# Designing a minibinder against a Moraxella YraN family protein

The target is a YraN family protein from Moraxella: MNDLSQRQCTHKTTHHQADNKKSIGDFYEQRARAWAEHSGLELVACNFYAPRLGEIDIIAKQSNTDRFGRTIQTLIFIEVRSRKLGQFTNSIESITPAKQRKIIQTAQYFVAKNPQFEQYDCRFDVIAFDHQEGIENAQWVQAAFLTQW

The starting minibinder: MDYSKLSPEELIKKAKEAKELSDEYGYGFNLNDDKKNFNAEKLISFLERAEKYLKRIEKRYRRQ

Structure prediction before any mutation:
């Protein structure tokens, strides 16, 4: 049984409602989802929660054809971070090994519940926003950390 | 490879080659930066991550 029922991805933009801490996080998660789709990724799940393990902000997939005609299928787990006043100086170092392990374990739980992705290669990305009073700087760090396959 | 030893011009060239290789083999890597502003640390990080990921993907999809 395919368990994608925890949360459905939505494309709501609520710019006027990003004035508090919680709303700001939701706002940048929506921005990250929109960016992923405009880049050609297909959203699979948003805010996926694995009991006693963790949460993944965005799960997306892509299917590309290489120059030899082979199909490269990738399942991409995206952590969205938002920082104020330039907190993105060390993006890779801002994801601790403990946090990385939780994300990986949550991703493994997702794949176990969704065996149609068993043959997909997995990639872990970070989308980070640095925002300062009307100015936004965004980075998409693809393959931000390696799994222990 | 130790990218910290490359000049700015060499880093840019390597990043373009990595992007081209990614496009050619369908890996989906892009350099999402403003080309007006050189940032060696960002390019080195991109190259290191691209190298590790491409090696893993090549191993998985390599026909032997």
């Amino acid at each position: 049984m395919n368990d994608l029922s925890q949360r459905q991805c939505t494309h709501k933009t609520t710019h006027h409602q990003a004035d508090n801490k919680k709303s700001i996080g939701d706002f940048y998660e929506q921005r990250a989802r929109a960016w992923a789709e405009h880049s050609g990724l297909e959203l699979v799940a948003c805010n996926f929660y694995a009991p006693r393990l963790g949460e993944i902000d965005i799960i997306a997939k892509q299917s590309n054809t290489d120059r030899f005609g082979r199909t490269i299928q990738t399942l991409i787990f995206i952590e969205v971070r938002s920082r104020k006043l330039g907190q993105f100086t060390n993006s890779i170092e801002s994801i601790t090994p403990a946090k990385q392990r939780k994300i990986i374990q949550t991703a493994q739980y997702f794949v176990a519940k969704n065996p149609q992705f068993e043959q997909y290669d997995c990639r872990f990305d970070v989308i980070a926003f640095d925002h300062q009073e009307g100015i936004e700087n965004a980075q998409w760090v693809q393959a931000a950390f390696l799994t222990q396959w | 490879m130790d990218y910290s030893k490359l000049s700015p011009e060499e880093l840019i060239k390597k990043a373009k080659e990595a992007k081209e290789l990614s496009d050619e083999y369908g890996y989906g890597f892009n350099l999402n930066d403003d080309k007006k502003n050189f940032n060696a640390e960002k390019l080195i990080s991109f190259l290191e991550r691209a190298e590790k990921y491409l090696k893993r993907i090549e191993k998985r999809y390599r026909r032997q």

Every structure and binding outcome here is predicted, not measured.

## Helix 2 and the target's 120s and 140s

The first step makes the binder substitutions G28→H, N32→W, R49→W and R56→F. G28 and N32, in the loop, respectively hydrogen-bond to target Q142 and graze W35 and W140. On helix 2, R49 meets target V141 and Q142, and R56 forms a salt bridge with D121.

The predicted verdict is a large setback. No reliable pose emerges, perhaps because aromatic rings cannot replace the arginines' charged, hydrogen-bonding tips.

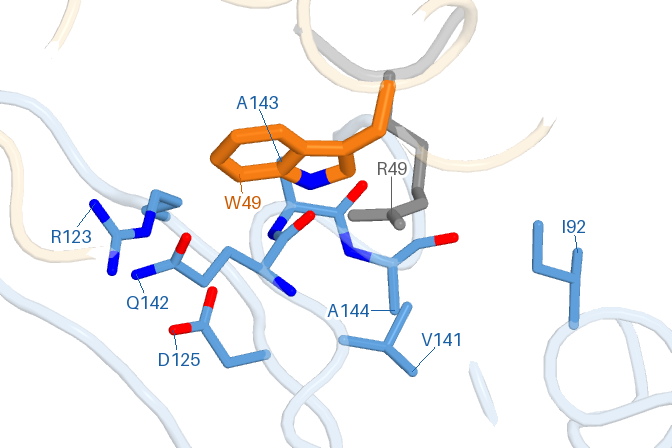
R49→W overlaid on the earlier pose near target V141 and Q142, with the old side chain gray, the new one orange and target residues blue. In every panel, a dashed line is a polar contact in that particular model; a bond that most other predictions lack is treated as absent in the text.

Next come G26→L, F29→I, R56→S and Y61→Q. In the loop, G26's backbone bonds to target N64, and F29 rests against Q142 and A143. Y61 lies against target I72, while R56 pairs with D121.

If tested, this variant is expected to finish far behind the running best. Its placement is uncertain; serine is probably too short to stand in for arginine.

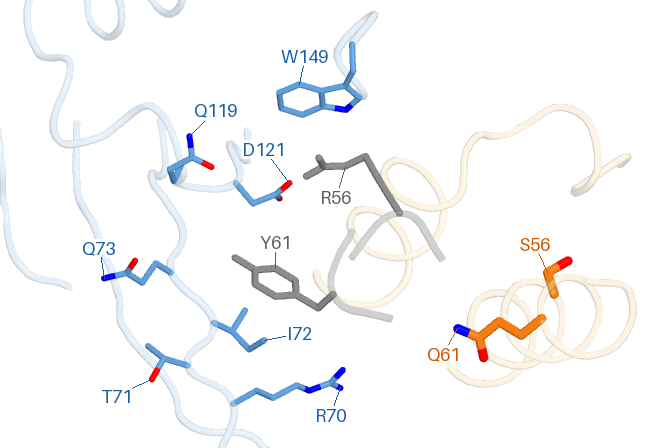
Y61→Q and R56→S overlaid near target I72 and D121.

N30→L, Y53→I, R56→E and R62→E follow. N30's backbone bonds to target Q142, Y53 covers R123 and A143, R56 pairs with D121, and R62 brushes R70.

In the model, this variant seems to bind much less strongly, with no settled pose. Glutamate at 56 could repel target D121.

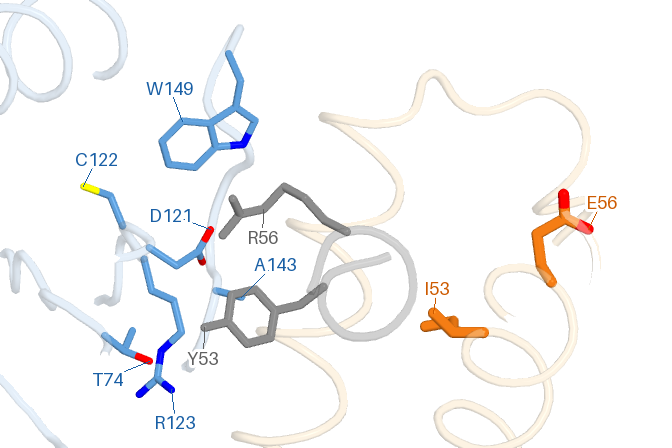
Y53→I and R56→E overlaid near target D121, R123 and A143.

## Helix 1 and the target's R67 loop

This step combines E24→R, Y27→N, E41→S and S45→W. E24, on helix 1, holds target R67 through a salt bridge and a backbone hydrogen bond. Y27's backbone bonds to target Q62 and R123; E41 and S45 have no lasting contacts.

Set against the running best, this is a far weaker predicted binder. It docks unreliably, possibly because arginine at 24 would face another positive charge.

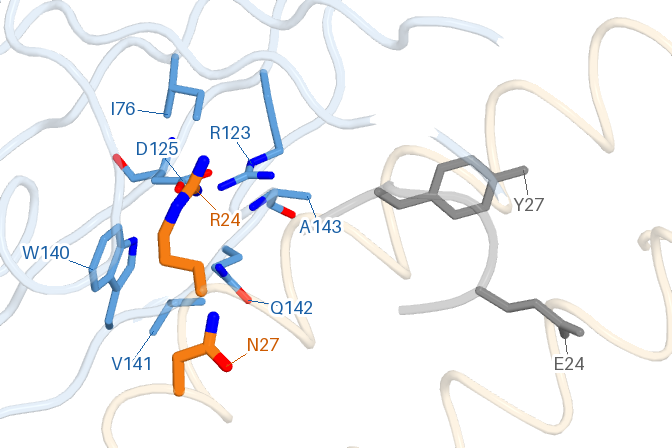
Y27→N and E24→R overlaid, with target R123, W140 and Q142 shown.

E24→R returns with Y25→K, E41→R and R60→F. E24 and Y25 both engage target R67, and Y25 also touches F68. E41 has no regular partner, while R60 pairs with target D121.

In summary, a large predicted setback, without a dependable pose. Adding positive charge near target R67 and removing it near D121 may both hurt.

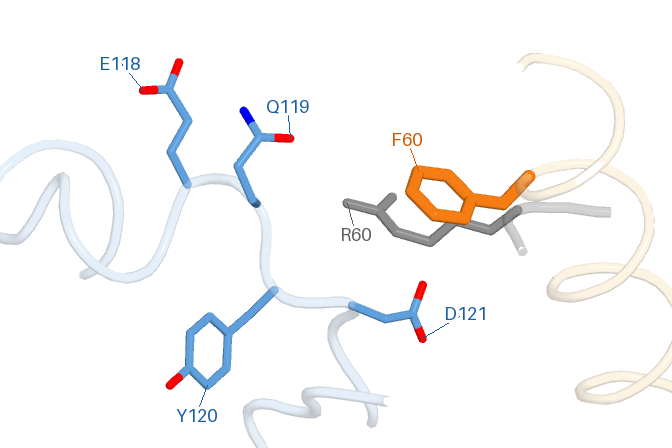
R60→F overlaid near target Q119 and D121.

## The binder's loop and helix 2

Now come Y25→V, S45→N, R49→K and R56→K. Y25 contacts target R67 and F68, S45 has no steady partner, and the arginines bond to the target backbone at Q142 and C122.

The prediction puts this variant far behind the running best, with no convincing placement. Lysine preserves charge but has fewer hydrogen-bond donors, which may matter, as may losing Y25's ring.

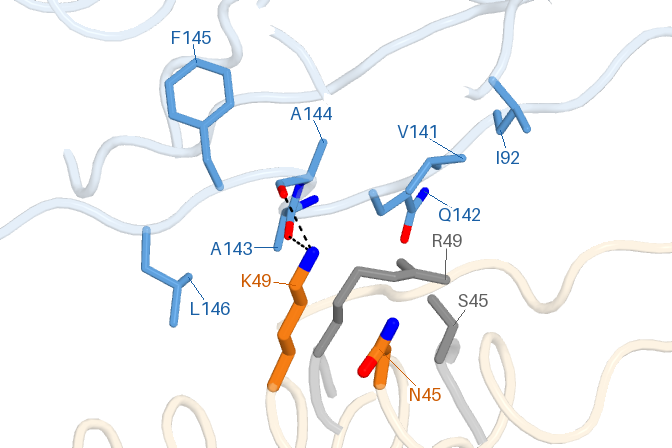
R49→K and S45→N near target V141, Q142 and A143.

The next set is Y27→H, F29→Y, S45→A and K52→D. Y27's backbone meets target Q62 and R123, F29 sits against Q142 and A143, and K52 touches L146. S45 makes no stable contact.

Predicted binding appears much weaker. The pose is unresolved, so the contacts cannot explain why, even though both loop positions keep a ring.

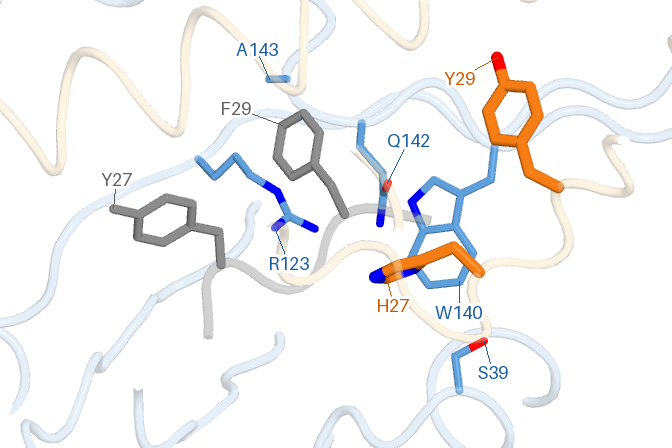
Y27→H and F29→Y overlaid near target R123, Q142 and A143.

G28→Q, A50→V, E51→R and Y61→R arrive together. G28's backbone bonds to target Q142, and Y61 contacts R70, I72 and Q73. A50 and E51 have no regular target partners.

This variant is a far stronger predicted binder and becomes the running best, carrying all four substitutions forward. Q28 lies against target N64 and bonds through its backbone to R123, while R61 forms a salt bridge with D121. V50 and R51 still lack steady contacts.

Nearby, binder Y27 gains a hydrogen bond to target D121 but loses its bond to Q62; Y25 releases target F68, and K52 releases L146. Better anchoring at N64 and D121 plausibly explains the gain, though no substitution can take sole credit.

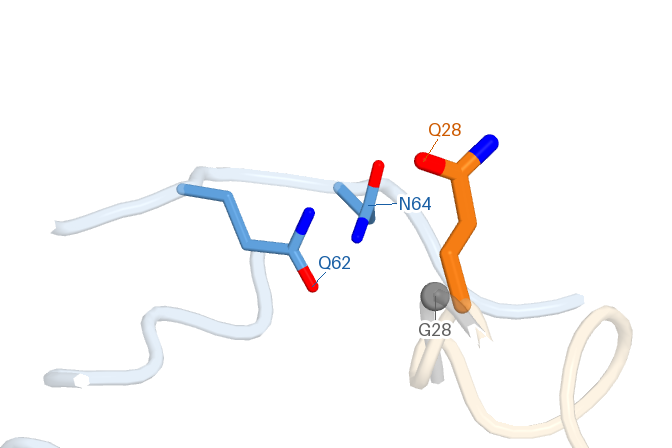
G28→Q beside target Q62 and N64.

## The stretch from helix 1 into the loop

On this new background come E24→D, F29→I, N30→Q and N32→L. E24 pairs with target R67, F29 lies against R123, Q142 and A143, and N30 meets Q142. N32 has no lasting contact.

The computed result is a large setback, with no trustworthy pose. Branched isoleucine may fit poorly where a flat ring lay.

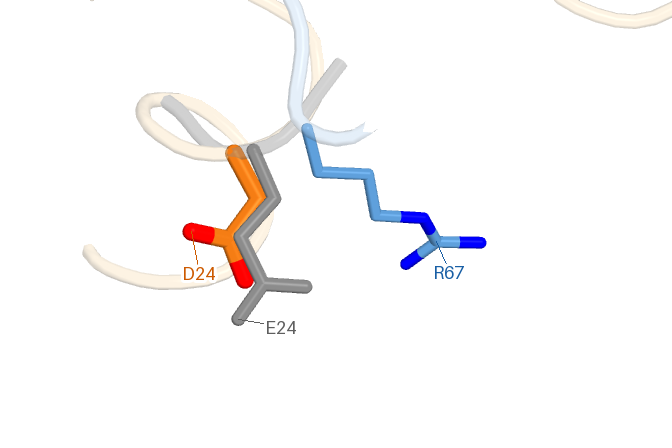
E24→D beside target R67.

D23→Y, Y27→L, N30→D and R49→K are next. D23 grazes target T65, Y27 contacts I72 and D121, N30 meets Q142, and R49 spans V141 and Q142.

If tested, the variant is expected to trail the running best by a wide margin. The binder shifts: Y23 brushes target N64, L27 moves to R123 and Q142, and D30 loses steady contact. K49 keeps the hydrogen bond to target Q142, but Q28 lets go of N64 and R123. Leucine cannot make tyrosine's hydrogen bond to target D121, which may help unseat the loop.

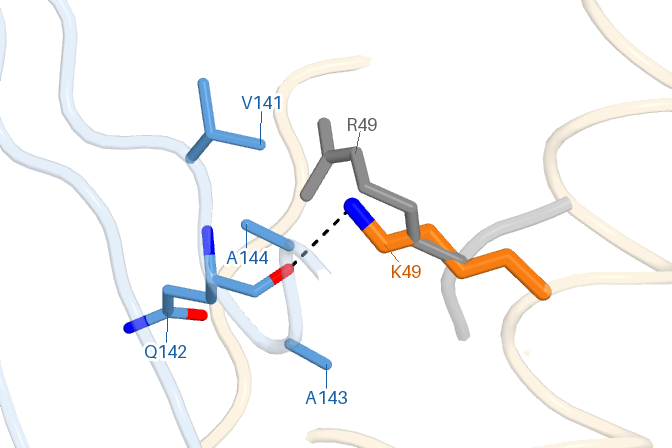
R49→K beside target V141, Q142 and A143.

This step joins E24→D, G26→Q, F29→L and R60→Y. E24 holds target R67, G26 bonds to N64, F29 covers R123, Q142 and A143, and R60 only skims D121 and W149.

The modelled variant seems to bind far less strongly and finds no clear position. The loop may need glycine's backbone freedom at 26.

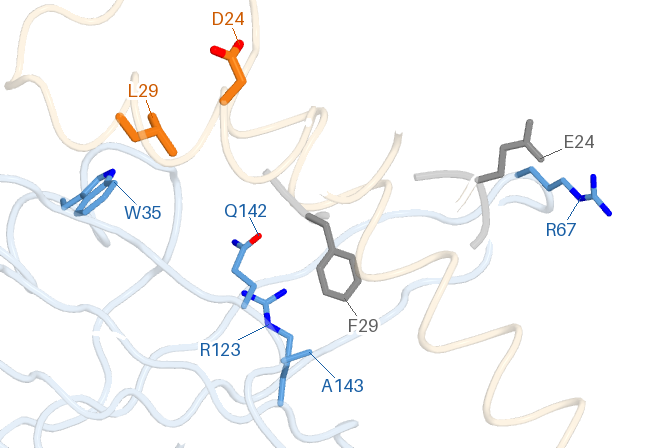
E24→D and F29→L overlaid near target R67, R123 and Q142.

Then come E24→I, Y25→E, N30→D and R60→M. E24 pairs with target R67, and N30 meets Q142. Y25 lightly touches target D66 and I72, as R60 does D121 and W149.

Compared with the running best, this is a much weaker predicted binder, with an uncertain pose. New acids at 25 and 30 may suit this surface poorly, particularly beside target D66.

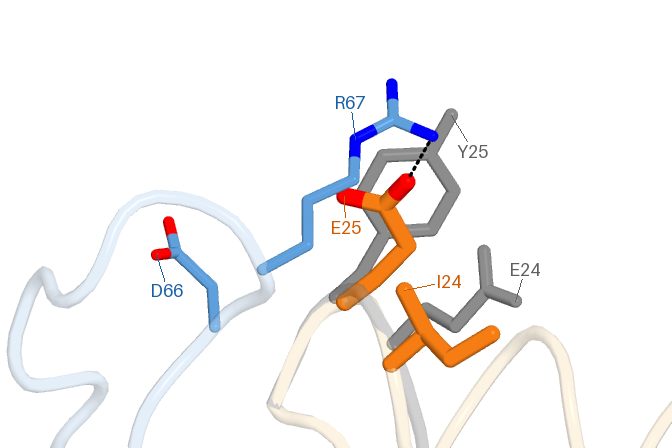
E24→I and Y25→E near target D66 and R67.

E24→P, F29→M, R56→Q and R61→E follow. E24 bonds to target R67, and F29 lies against R123, Q142 and A143. R56 now bonds to the target backbone from T147 to W149, while R61 pairs with D121.

The forecast is a large setback, with no credible docking. Proline could distort helix 1, and E61 could repel target D121.

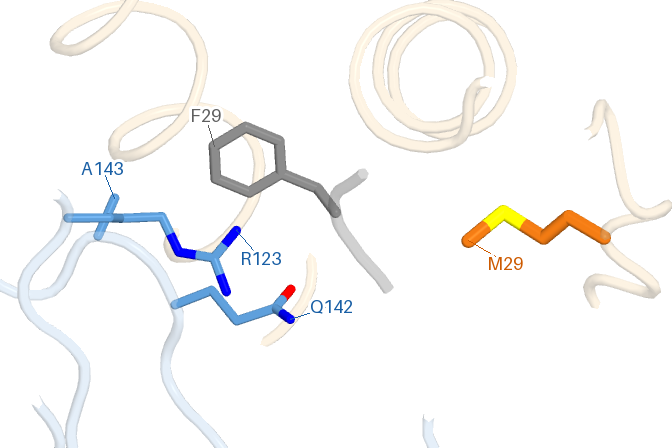
F29→M overlaid near target R123, Q142 and A143.

The next step makes E24→G, D33→F, A40→P and K42→T. E24 contacts target R67 with both side chain and backbone, and K42 touches Q139. D33, in the loop, and A40, on helix 2, have no steady partners.

If tested, this variant is expected to come out ahead, so it becomes the running best with all four substitutions. G24 gives up the salt bridge but keeps the backbone hydrogen bond, and Y25 now leans on target R67. F33, P40 and T42 make no lasting target contacts.

The salt bridge is therefore dispensable here. Glycine may make room for Y25 against target R67, though the other substitutions could help by shaping the binder itself.

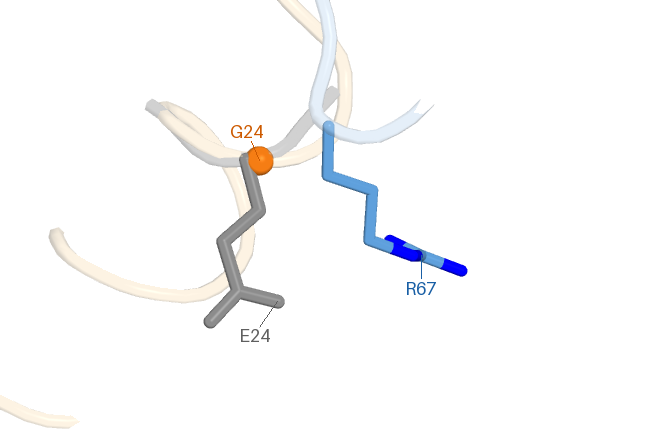
E24→G beside target R67.

## The surface around target R123 and Q142

Now F29→L, R49→L, Y53→E and R56→N are tried. F29 and Y53 both lie against target R123 and A143, with Y53 also reaching C122 and L146. R49 and R56 bond to the target backbone at Q142 and from T147 to W149, respectively.

Modelled binding looks far weaker than for the running best, and no firm pose appears. Removing both rings probably leaves this patch poorly covered.

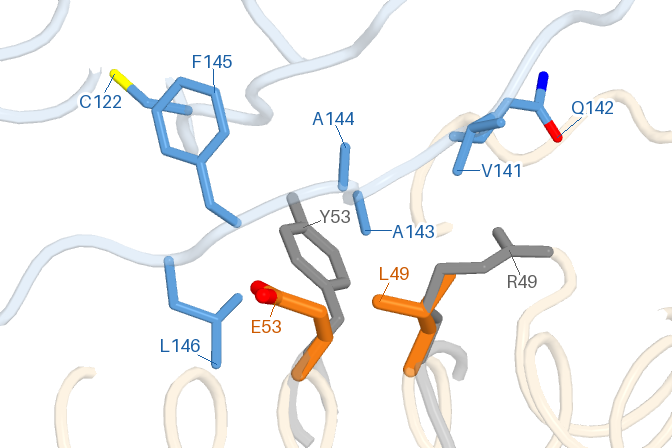
Y53→E and R49→L overlaid near target C122, V141 and A143.

Q28→G, N30→L, Y53→K and R56→K come next. Q28 hydrogen-bonds to target N64, N30 meets Q142, Y53 lies against R123, and R56 holds the chain's end.

This variant is a far weaker predicted binder, with no reliable placement. Glycine cannot make Q28's side-chain contacts, and K53 might repel target R123, though neither effect is isolated.

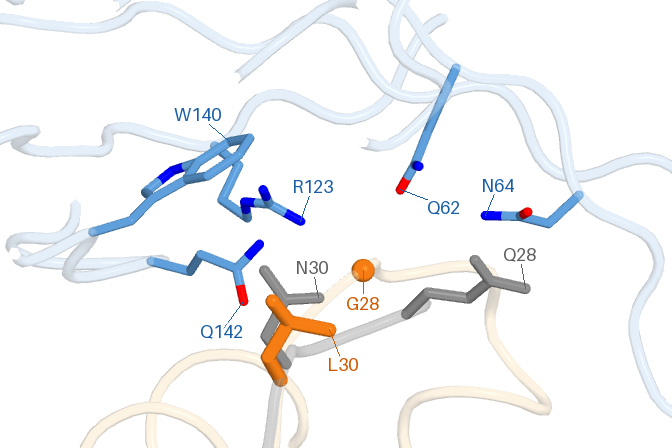
N30→L and Q28→G overlaid near target N64, R123 and Q142.

Another step combines G24→F, F29→L, R49→G and R56→A. G24 bonds to target R67's backbone, F29 covers R123, Q142 and A143, and the arginines hold Q142 and the chain's end.

The computed verdict is a large setback, with the pose left in doubt. Glycine and alanine presumably cannot span the gaps those arginines crossed.

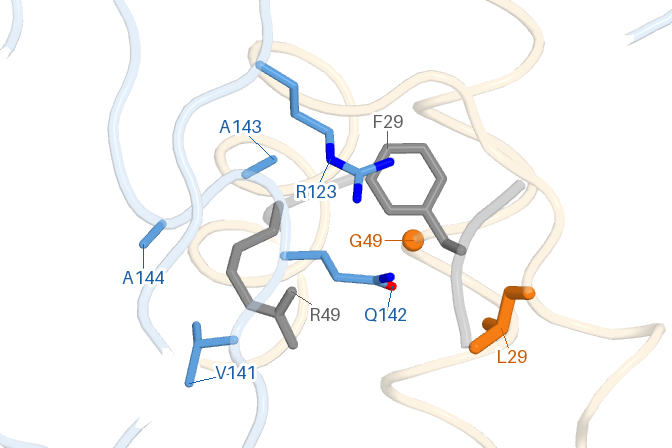
F29→L and R49→G overlaid near target R123, V141 and Q142.

G24→W, Q28→E, F29→T and R49→V follow. G24 meets target R67, Q28 engages N64 and R123, F29 covers R123, Q142 and A143, and R49 reaches V141 and Q142.

This variant is predicted to fall far behind the running best, without a convincing pose. Tryptophan may crowd target R67, while threonine and valine likely cover too little surface.

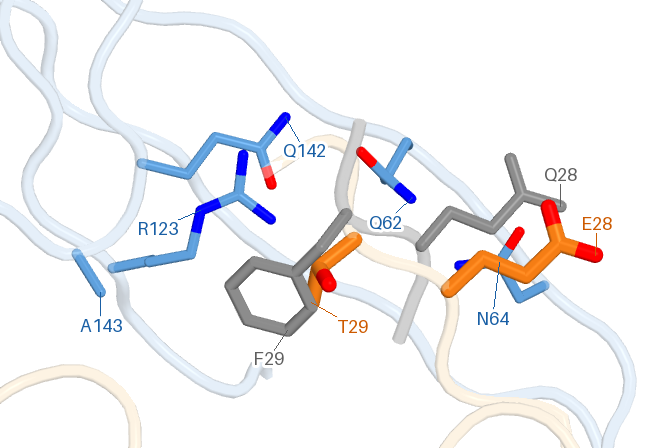
Q28→E and F29→T near target N64, R123 and Q142.

## What this target wants

The best design overall carries E24→G, G28→Q, D33→F, A40→P, K42→T, A50→V, E51→R and Y61→R: MDYSKLSPEELIKKAKEAKELSDGYGYQFNLNFDKKNFNPETLISFLERVRKYLKRIEKRRRRQ

Its predicted binding is far better than the starting design's, and its interface is modelled with confidence.

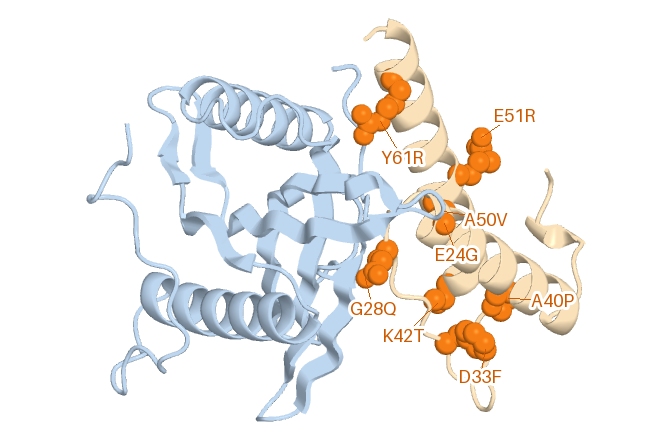
The final complex, with the target pale blue, the binder pale orange and side chains that differ from the start as orange spheres.

The predictions favor a binder whose residues 24 to 30 combine backbone hydrogen bonds with close-fitting side chains. That means glycine at 24 and tyrosine at 25 by target R67, glycine at 26 and glutamine at 28 by N64, tyrosine at 27 for D121, and asparagine at 30 for Q142. Aromatic F29 and Y53 cover target R123 and A143.

On helix 2, they favor arginines: R49 and R56 for the target's backbone, and R60 and R61 for D121, which binder I57 also touches.

They argue against acids facing target D121, bulky residues at binder position 24, and replacing F29, R49 or R56, even conservatively. Because substitutions always came in groups, these preferences describe combinations, and each individual position remains an inference.